The target is a 30S ribosomal protein S5 alanine N-acetyltransferase from Alphaproteobacteria, or possibly one domain of it.

Target sequence: MALWRDDSPTIELETRDLVLRAPRAEDYEAWAKLRAASRRHTERWEPSWTEDELTRTAYRGRLRRYDLDWKEGRGAPFFVTRKRSNLLIGACNLNNIKRGVMQSADIGYWIGAPYVRQGYARQAIRRVLAFAFHELQLNRIEAAVQPENTVSRALLDEIGFSHEGLARRLLYIAGEWRDHDRLALLAGDPIRG

The site includes a strand running from Thr10 to Glu14, the loop leading into it at Pro9, the region around Trp70, and a helical surface bearing Arg127, Phe131 and Glu135. A 63-residue minibinder pairs its first strand with the target's and rests its second helix alongside.

Starting binder: DDILVVRTKDRKYAIRAEDPRVKVFNAAGTLQVGSMTKEEFKEKQGEELPDNLMLMAVLKGLN

The two are predicted to dock like this:
């Protein structure tokens, strides 16, 4: 199938300490291990896992969807790796890329529990924002954060996101429908910090 | 230090906003084998990528 076999060029984004690149089939073991080790840290903020969340079959299905979104210009999923060691440490994705009159996307990220609070999320988010505004020429990037996730909220505030309102009961997480703060950064806003 | 990298099977292309030239490396990225202008790069890579809308958008945005 032409869509699944691709000798086409790929894109990577580099920062001082990081390489951001599309997920690969070869990443499955490292990804599954890191997700499992990080579950206690992330489960409060993410939708509940399916029974097959960490299976290789589900991972292959996730990769096929990512690859199609990438080729169709609807999403840019990036695994975050440390440049020196090539170690997988998390992900930072653009989702729901809209063109036409919107020119917008959503940003989401996670950093594996062993690697948190070392500045990696900040580097990754700032680099993906620069990609979105400068290379993709988008106008607006949105994020949604539960009010109780003060660490993530503070990081996005420091980067320069503006609070636009509360989305009531946006997602079902940890047994309840959870409110989320809606945040956005616009083209021409500084990418701080 | 924002670097955009485009990889093909044989080459790594490193692109910085402040540099008018794209640096060209071997596949491993260990040896610079050449350079070209961003305009030359856009022309060359655009010919090779008709079915990848994300990369086409990226190439159109280079300045």
């Amino acid at each position: 199938m032409a869509l699944w076999r691709d000798d086409s060029p790929t894109i990577e984004l580099e920062t001082r300490d990081l390489v951001l690149r599309a997920p690969r089939a070869e990443d499955y073991e490292a990804w599954a291990k890191l997700r499992a080790a990080s579950r206690r840290h992330t489960e409060r903020w993410e939708p509940s896992w399916t029974e097959d969340e960490l299976t290789r079959t589900a991972y292959r299905g996730r990769l096929r969807r990512y690859d199609l979104d990438w080729k169709e210009g609807r999403g840019a999923p990036f695994f975050v790796t440390r440049k020196r060691s090539n170690l997988l440490i998390g992900a930072c994705n653009l989702n729901n890329i809209k063109r036409g009159v919107m020119q917008s996307a959503d940003i989401g990220y996670w950093i594996g529990a062993p690697y948190v609070r070392q500045g990696y999320a900040r580097q990754a988010i700032r680099r993906v924002l620069a990609f979105a505004f400068h290379e993709l020429q988008l106008n607006r990037i949105e994020a949604a954060v539960q009010p109780e996730n003060t660490v993530s909220r503070a990081l996005l505030d420091e980067i320069g996101f503006s609070h636009e309102g509360l989305a009531r009961r946006l997602l079902y997480i940890a047994g309840e429908w959870r409110d989320h703060d809606r945040l956005a950064l616009l083209a021409g806003d500084p990418i701080r910090g | 230090d924002d670097i955009l990298v485009v990889r093909t099977k044989d080459r790594k292309y490193a692109i910085r906003a402040e540099d008018p030239r794209v640096k060209v490396f071997n596949a491993a990225g260990t040896l610079q084998v050449g350079s070209m202008t961003k305009e030359e790069f856009k022309e060359k890579q655009g010919e090779e990528l008709p079915d990848n809308l994300m990369l086409m958008a990226v190439l159109k945005g280079l300045n």

All structures and binding effects described here come from computation rather than measurement. Mutations are always in the binder, and each variant is compared with the parent sequence, the best design up to that point.

## Variant 1: positions 44, 49 and 52

The mutations are Lys44 to Leu, Leu49 to Phe and Asn52 to Asp. Lys44 has no lasting target contact, Leu49 rests on the target's Pro9, and Asn52 grazes its Ser8, Pro9, Trp70 and Lys71. Carrying these mutations, the binder is predicted to be greatly impaired in binding. No reliable complex emerges, and the responsible change cannot be singled out.

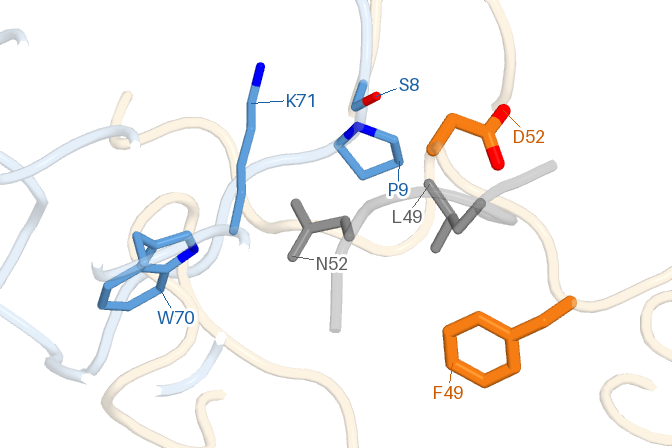
Asn52 to Asp and Leu49 to Phe on the parent's pose, with old side chains gray, new ones orange, and target Ser8, Pro9, Trp70 and Lys71 blue. Here and below, any dashes link polar atoms that lie close in one sampled model; the text follows the consensus of the predictions, so the two can differ.

## Variant 2: position 60

Lys60, in the second helix, makes no persistent contact with the target. Should it become Pro, recognition is expected to deteriorate sharply. The proline only brushes the target's Gln137. Proline can disturb a helix, but the contacts do not explain the loss.

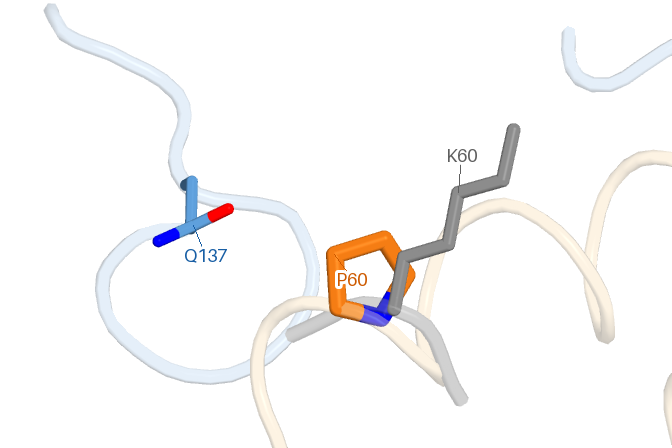
Lys60 to Pro, with target Gln137.

## Variant 3: position 51

Asp51 lies in a loop, just within reach of the target's Lys71. For Asp51 to Tyr, the model expects binding to hold. Tyrosine makes the same faint contact, suggesting that neither the charge nor the ring contributes much here.

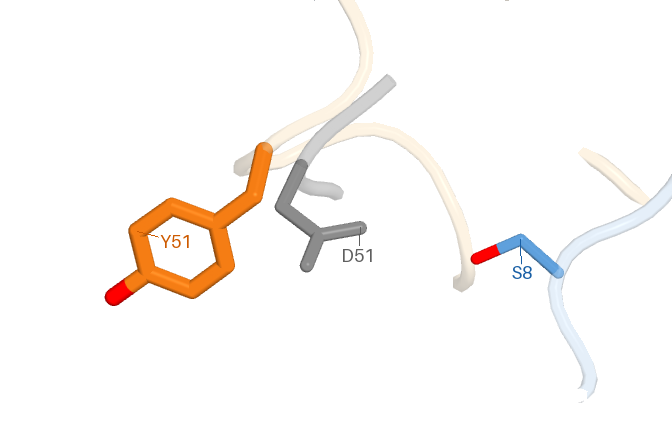
Asp51 to Tyr, with target Ser8.

## Variant 4: positions 3, 8 and 54

This variant combines Ile3 to Pro, Thr8 to Gln and Met54 to Lys. Ile3 hydrogen-bonds through its backbone to the target's Glu14 and Arg127, Thr8 meets target Pro9, and Met54 nestles among target Trp70, Gly73, Gly75, Ala76 and Leu136. When introduced together, the mutations severely impair predicted binding, and placement becomes uncertain. Proline lacks the amide hydrogen used in strand pairing, while lysine brings charge into a largely nonpolar pocket. Either could be responsible.

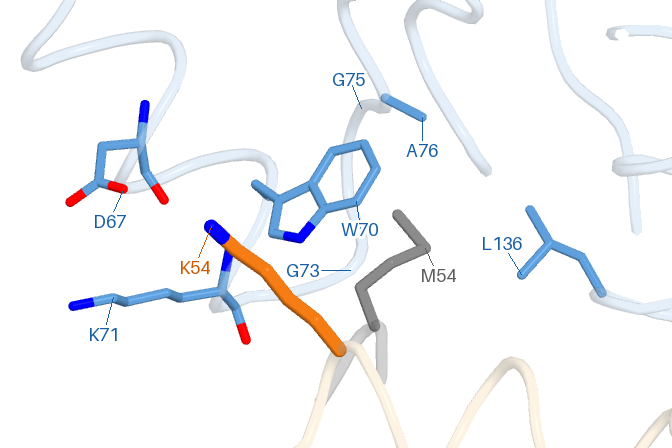
Met54 to Lys on the parent's pose, with target Trp70, Gly73, Gly75, Ala76 and Leu136.

## Variant 5: position 7

Arg7 pairs its backbone with the target's Thr10 and lies against target Glu12, forming a salt bridge. The computed consequence of Arg7 to Val is greatly weakened binding, with no dependable pose. Valine suits a strand but cannot form the salt bridge, so the long, positive side chain probably helps anchor the pairing. Arg7 stays.

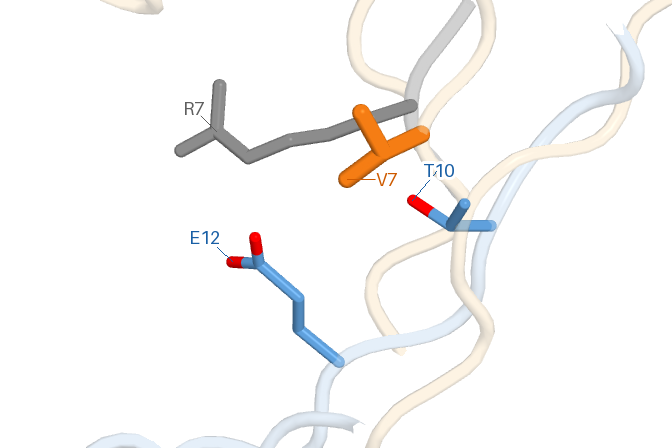
Arg7 to Val on the parent's pose, with target Thr10 and Glu12.

## Variant 6: position 49

Leu49, the loop residue resting on the target's Pro9, changes to Tyr. Carrying this mutation, the binder is improved in predicted binding. Tyr49 keeps that contact, although binder Leu55 loses its contact with target Ile11. Aromatic rings often stack well on proline, which may explain the gain. This variant becomes the parent sequence.

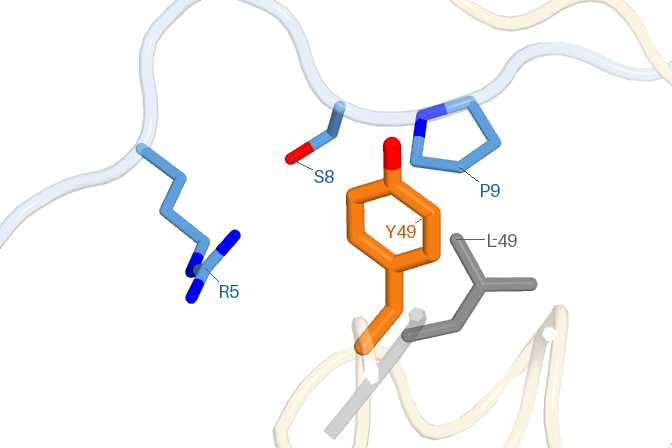
Leu49 to Tyr, with target Arg5, Ser8 and Pro9.

## Variant 7: positions 3, 53 and 57

The mutations are Ile3 to Asn, Leu53 to Phe and Ala57 to Met. Ile3 pairs with the target's Glu14; Leu53 bonds to the backbone of its Lys71 and leans on Glu72; Ala57 skims its Arg99, Glu135 and Leu136. Should all three be made, modelled recognition will deteriorate.

Phe53 adds contact with target Gly73, and Met57 settles against target Arg99. However, Asn3 keeps only the bond to Arg127, binder Leu4 leaves target Phe131, and binder Met54 loses a backbone bond to target Trp70. The loosened strand may cost more than the larger side chains gain.

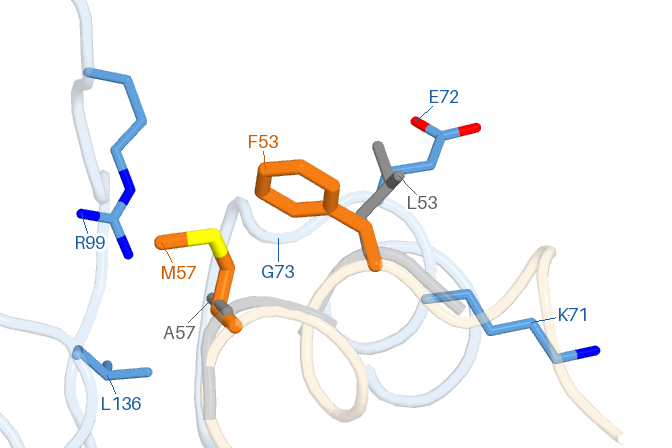
Leu53 to Phe and Ala57 to Met, with target Lys71, Glu72, Gly73, Arg99 and Leu136.

## Variant 8: position 52

Asn52 sits lightly against the target's Ser8, Pro9, Trp70 and Lys71. For Asn52 to Asp alone, the model expects binding to hold. Asp52 hydrogen-bonds to target Trp70 and binder Met54 reaches target Ile97, while binder Thr8 leaves target Pro9. These changes may offset one another, and the parent sequence is retained.

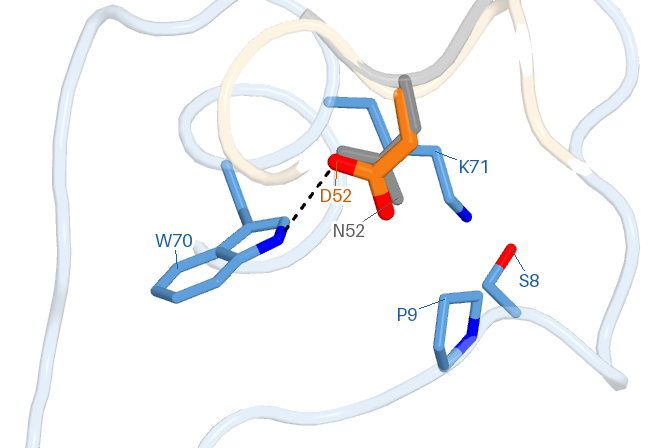
Asn52 to Asp, with target Ser8, Pro9, Trp70 and Lys71.

## Variant 9: positions 3, 4 and 48

Here Ile3 changes to Met, Leu4 to Ser and Glu48 to Val. In the parent sequence, Ile3 pairs with the target's Glu14, Leu4 lies against its Ile11 and Phe131, and Glu48 forms a salt bridge and a backbone hydrogen bond with its Arg5. When introduced, the mutations drastically impair predicted binding, leaving the arrangement unresolved. Serine offers little to a hydrophobic patch and valine cannot pair with a charge, so both are plausible contributors.

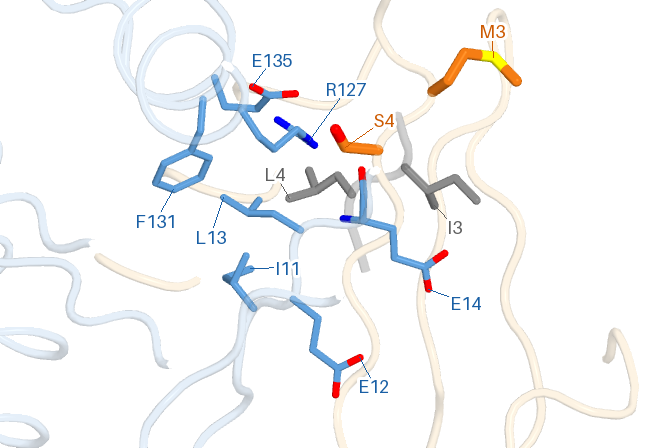
Leu4 to Ser and Ile3 to Met on the parent's pose, with target Ile11, Glu14, Arg127 and Phe131.

## Variant 10: positions 48, 49 and 60

This variant combines Glu48 to Gln, Tyr49 to Leu and Lys60 to Pro. Glu48 engages the target's Arg5, Tyr49 covers its Pro9, and Lys60 has no regular partner. The predicted consequence is much weaker binding.

The binder shifts: Gln48 and Leu49 both meet target Pro9, the Arg5 salt bridge disappears, and Pro60 stays clear. Binder Pro50 and Leu53 move onto target Trp70, while Leu53 leaves target Lys71 and Glu72, and binder Leu4 leaves target Phe131. Giving up the tyrosine probably contributes, as may restoring variant 2's combination of Leu49 and Pro60.

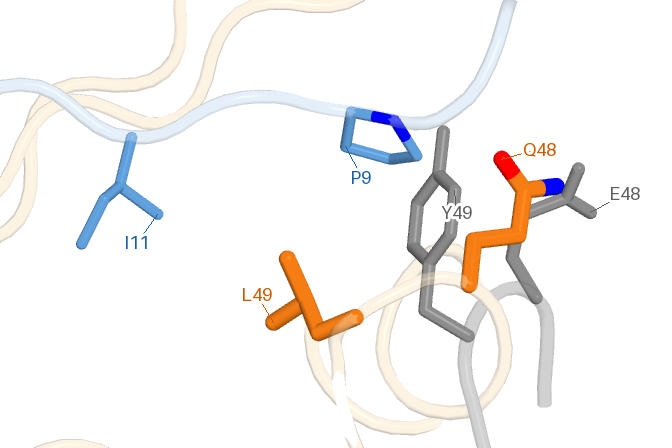
Tyr49 to Leu and Glu48 to Gln, with the parent laid onto the new pose beside target Pro9 and Ile11.

## Variant 11: positions 4, 52 and 61

The mutations are Leu4 to Phe, Asn52 to Gly and Gly61 to Ala. Leu4 contacts the target's Ile11 and Phe131, Asn52 grazes the area around its Pro9 and Trp70, and Gly61 skims its His134, Glu135 and Gln137. Carrying them, the binder is heavily impaired in computed binding and cannot be placed with confidence. Phenylalanine may be too bulky at position 4, though a looser loop or crowding at position 61 could also matter.

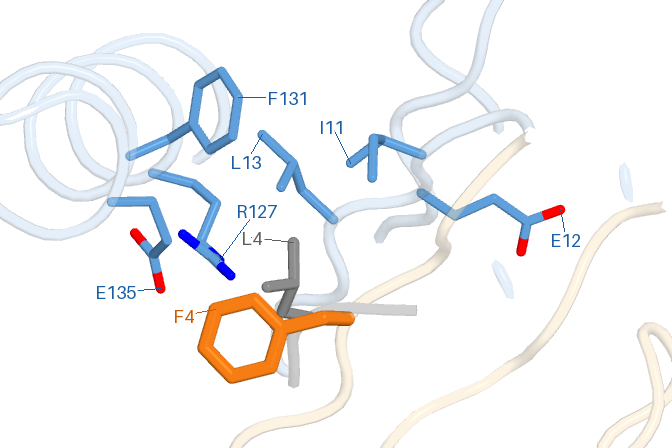
Leu4 to Phe on the parent's pose, with target Ile11, Leu13, Phe131 and Glu135.

## Variant 12: positions 4, 6 and 52

Leu4 changes to Asp, Val6 to Trp and Asn52 to Leu. Leu4 and Val6 both lie against the target's Ile11, with Leu4 also reaching its Phe131, while Asn52 makes only glancing contacts. Should these mutations be made, recognition is predicted to deteriorate steeply. No credible pose remains. A charge and a large ring may both fit poorly around Ile11, although neither is tested alone.

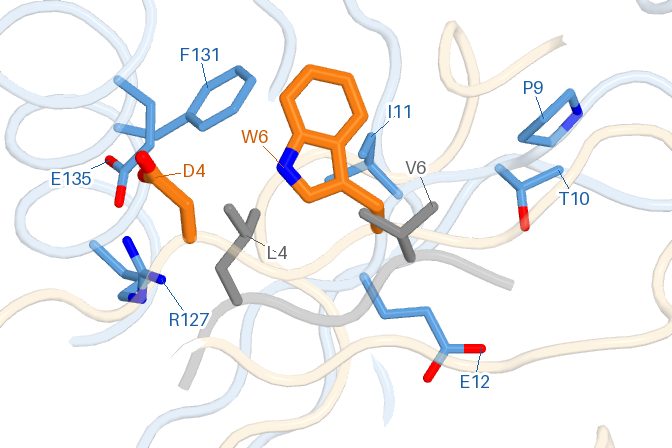
Leu4 to Asp and Val6 to Trp on the parent's pose, with target Ile11, Phe131 and Glu135.

## Variant 13: position 1

Asp1, at the binder's amino terminus, lightly brushes the target's Glu14, Thr15 and Arg16. For Asp1 to Met, the model expects binding to fall a long way, and it finds no trustworthy complex. Attraction to Arg16 might be lost, but such faint contacts do not account for so large an effect.

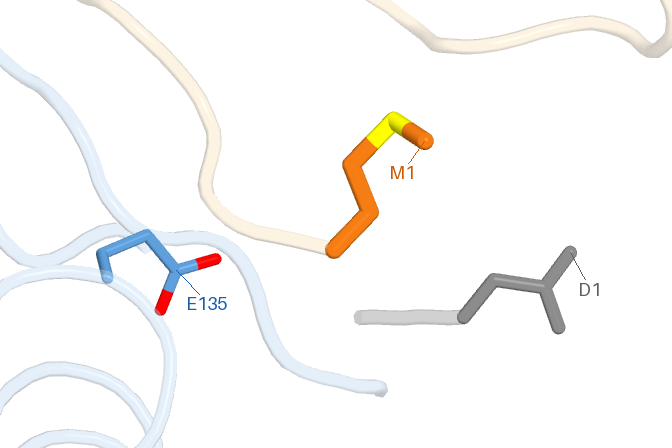
Asp1 to Met on the parent's pose, with target Glu135.

## Variant 14: position 60

Lys60 to Pro is now made in the parent sequence containing Tyr49, where the lysine still lacks a steady partner. When introduced into this binder, it has essentially no effect on predicted binding. Pro60 brushes target Gln137, binder Leu4 gains target Leu13, and binder Asn52 bonds to the backbone of target Pro9. The contrast with variant 2 suggests that tolerance of this proline depends on the surrounding sequence. It is not carried forward.

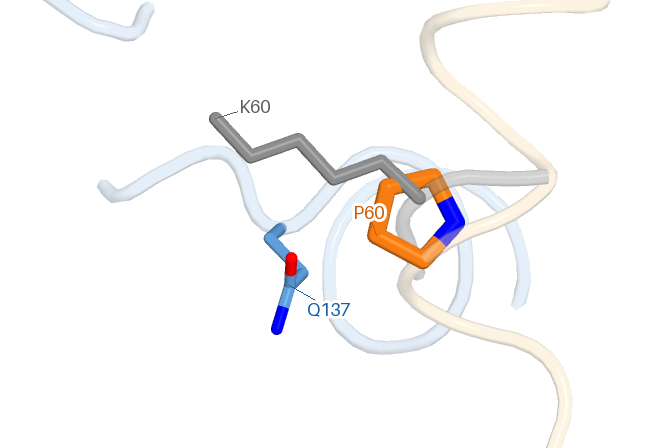
Lys60 to Pro, with target Gln137.

## Variant 15: positions 5, 12 and 58

The mutations are Val5 to Arg, Lys12 to Arg and Val58 to Lys. Val5 pairs with and lies against the target's Glu12, Lys12 just reaches its Glu14, and Val58 contacts its Phe131. The modelled consequence is severely weakened binding, with no convincing placement. Although arginines might seem to complement the glutamates, losing a strand-favoring valine or placing lysine against Phe131 could outweigh that attraction.

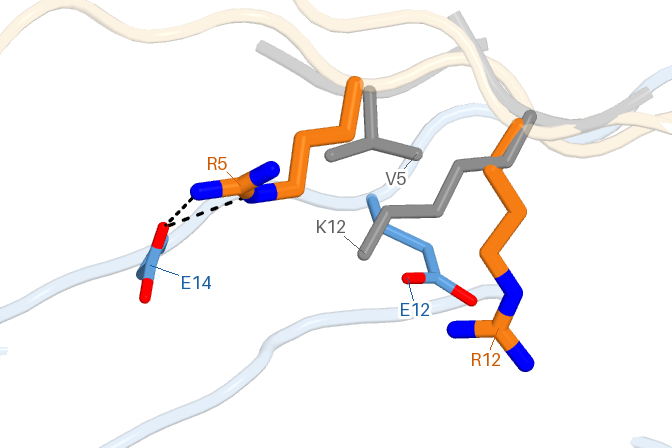
Val5 to Arg and Lys12 to Arg, with target Glu12 and Glu14.

## Variant 16: position 51

Asp51, still marginally in contact with the target's Lys71, changes to Thr. Carrying this mutation, the binder is about unchanged in predicted binding. Thr51 keeps the slight contact, while binder Met54 loses its backbone bond to target Trp70. As with tyrosine, the position appears permissive. The parent sequence stays.

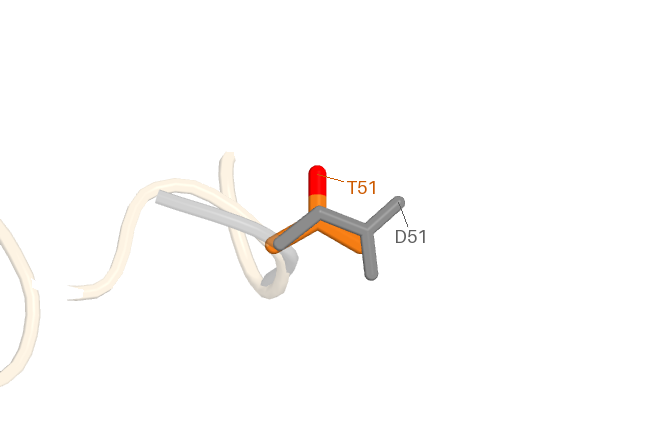
Asp51 to Thr, with no target residue near enough to be drawn.

## Variant 17: positions 7, 51 and 55

This variant combines Arg7 to His, Asp51 to Asn and Leu55 to Pro. Arg7 bonds to the target's Thr10 and Glu12, Asp51 grazes its Lys71, and Leu55 rests on its Pro9. Should these be made, recognition is expected to deteriorate badly. The model settles on no reliable pose. Histidine, shorter and mostly uncharged, probably cannot sustain the salt bridge, in keeping with variant 5. Proline may also distort the helix.

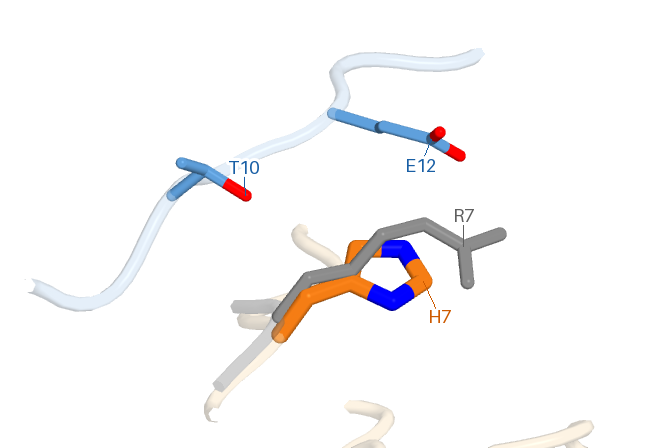
Arg7 to His, with target Thr10 and Glu12.

## Variant 18: positions 32, 52 and 53

The mutations are Gln32 to Glu, Asn52 to Asp and Leu53 to Pro. Gln32 has no lasting target contact, Asn52 lies loosely near the target's Pro9 and Trp70, and Leu53 bonds to the backbone of its Lys71 and leans on Glu72. For this combination, the model expects binding to rise, and all three mutations are kept.

Glu32 remains out of contact, Asp52 brushes Pro9 and Trp70, and Pro53 fits against Lys71 and Glu72 without the backbone bond. Binder Thr8 leaves target Pro9, and binder Met54 loses its backbone bond to target Trp70. Proline often suits the start of a helix, and a preceding aspartate can cap it, so the pair may stabilize the bound shape. Asp52 was neutral alone, and no single mutation can be credited.

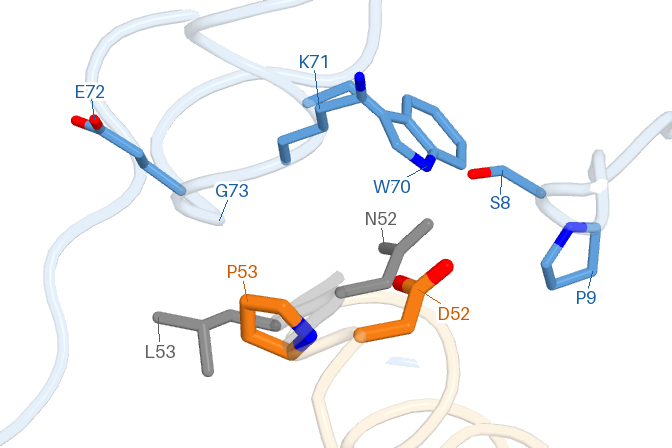
Leu53 to Pro and Asn52 to Asp, with target Pro9, Trp70, Lys71 and Glu72.

## The resulting design

Variant 18 is the best design overall, differing from the start by Glu32, Tyr49, Asp52 and Pro53. Its interface is modelled with confidence, and its predicted binding is far better than the starting binder's.

Final binder: DDILVVRTKDRKYAIRAEDPRVKVFNAAGTLEVGSMTKEEFKEKQGEEYPDDPMLMAVLKGLN

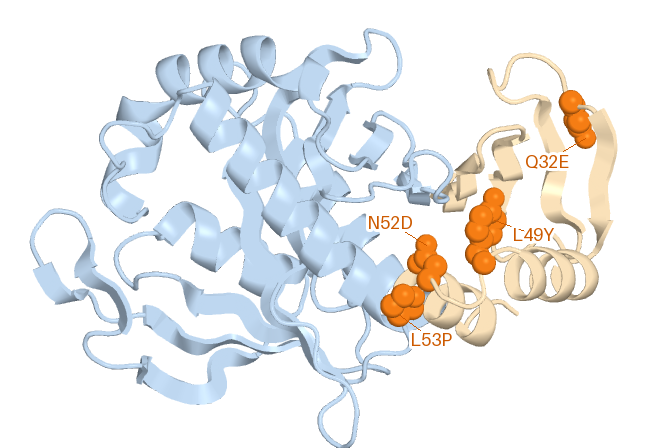
The final complex, with the target pale blue, the binder pale orange and the changed side chains as orange spheres.

The predictions favor a binder whose first strand pairs with the target's edge: binder Ile3, Val5 and Arg7 opposite target Glu14, Glu12 and Thr10. Position 7 appears to need a long, positive side chain for Glu12, and Asp1 is best retained, for unclear reasons. Medium-sized hydrophobic residues suit binder positions 4 and 58, against target Phe131, and Met54 suits the pocket at target Trp70 and Leu136, although the evidence for these comes from combined mutations.

On target Pro9, the predictions prefer tyrosine to leucine at binder position 49. They also favor Asp52 and Pro53 at the start of the second helix, in a design that includes Glu32, while position 51 accepts varied side chains. They argue against interrupting the paired strand, removing the Arg7 salt bridge, or putting charge or excess bulk against the hydrophobic patches. Proline at position 60 brings no predicted benefit and can be costly.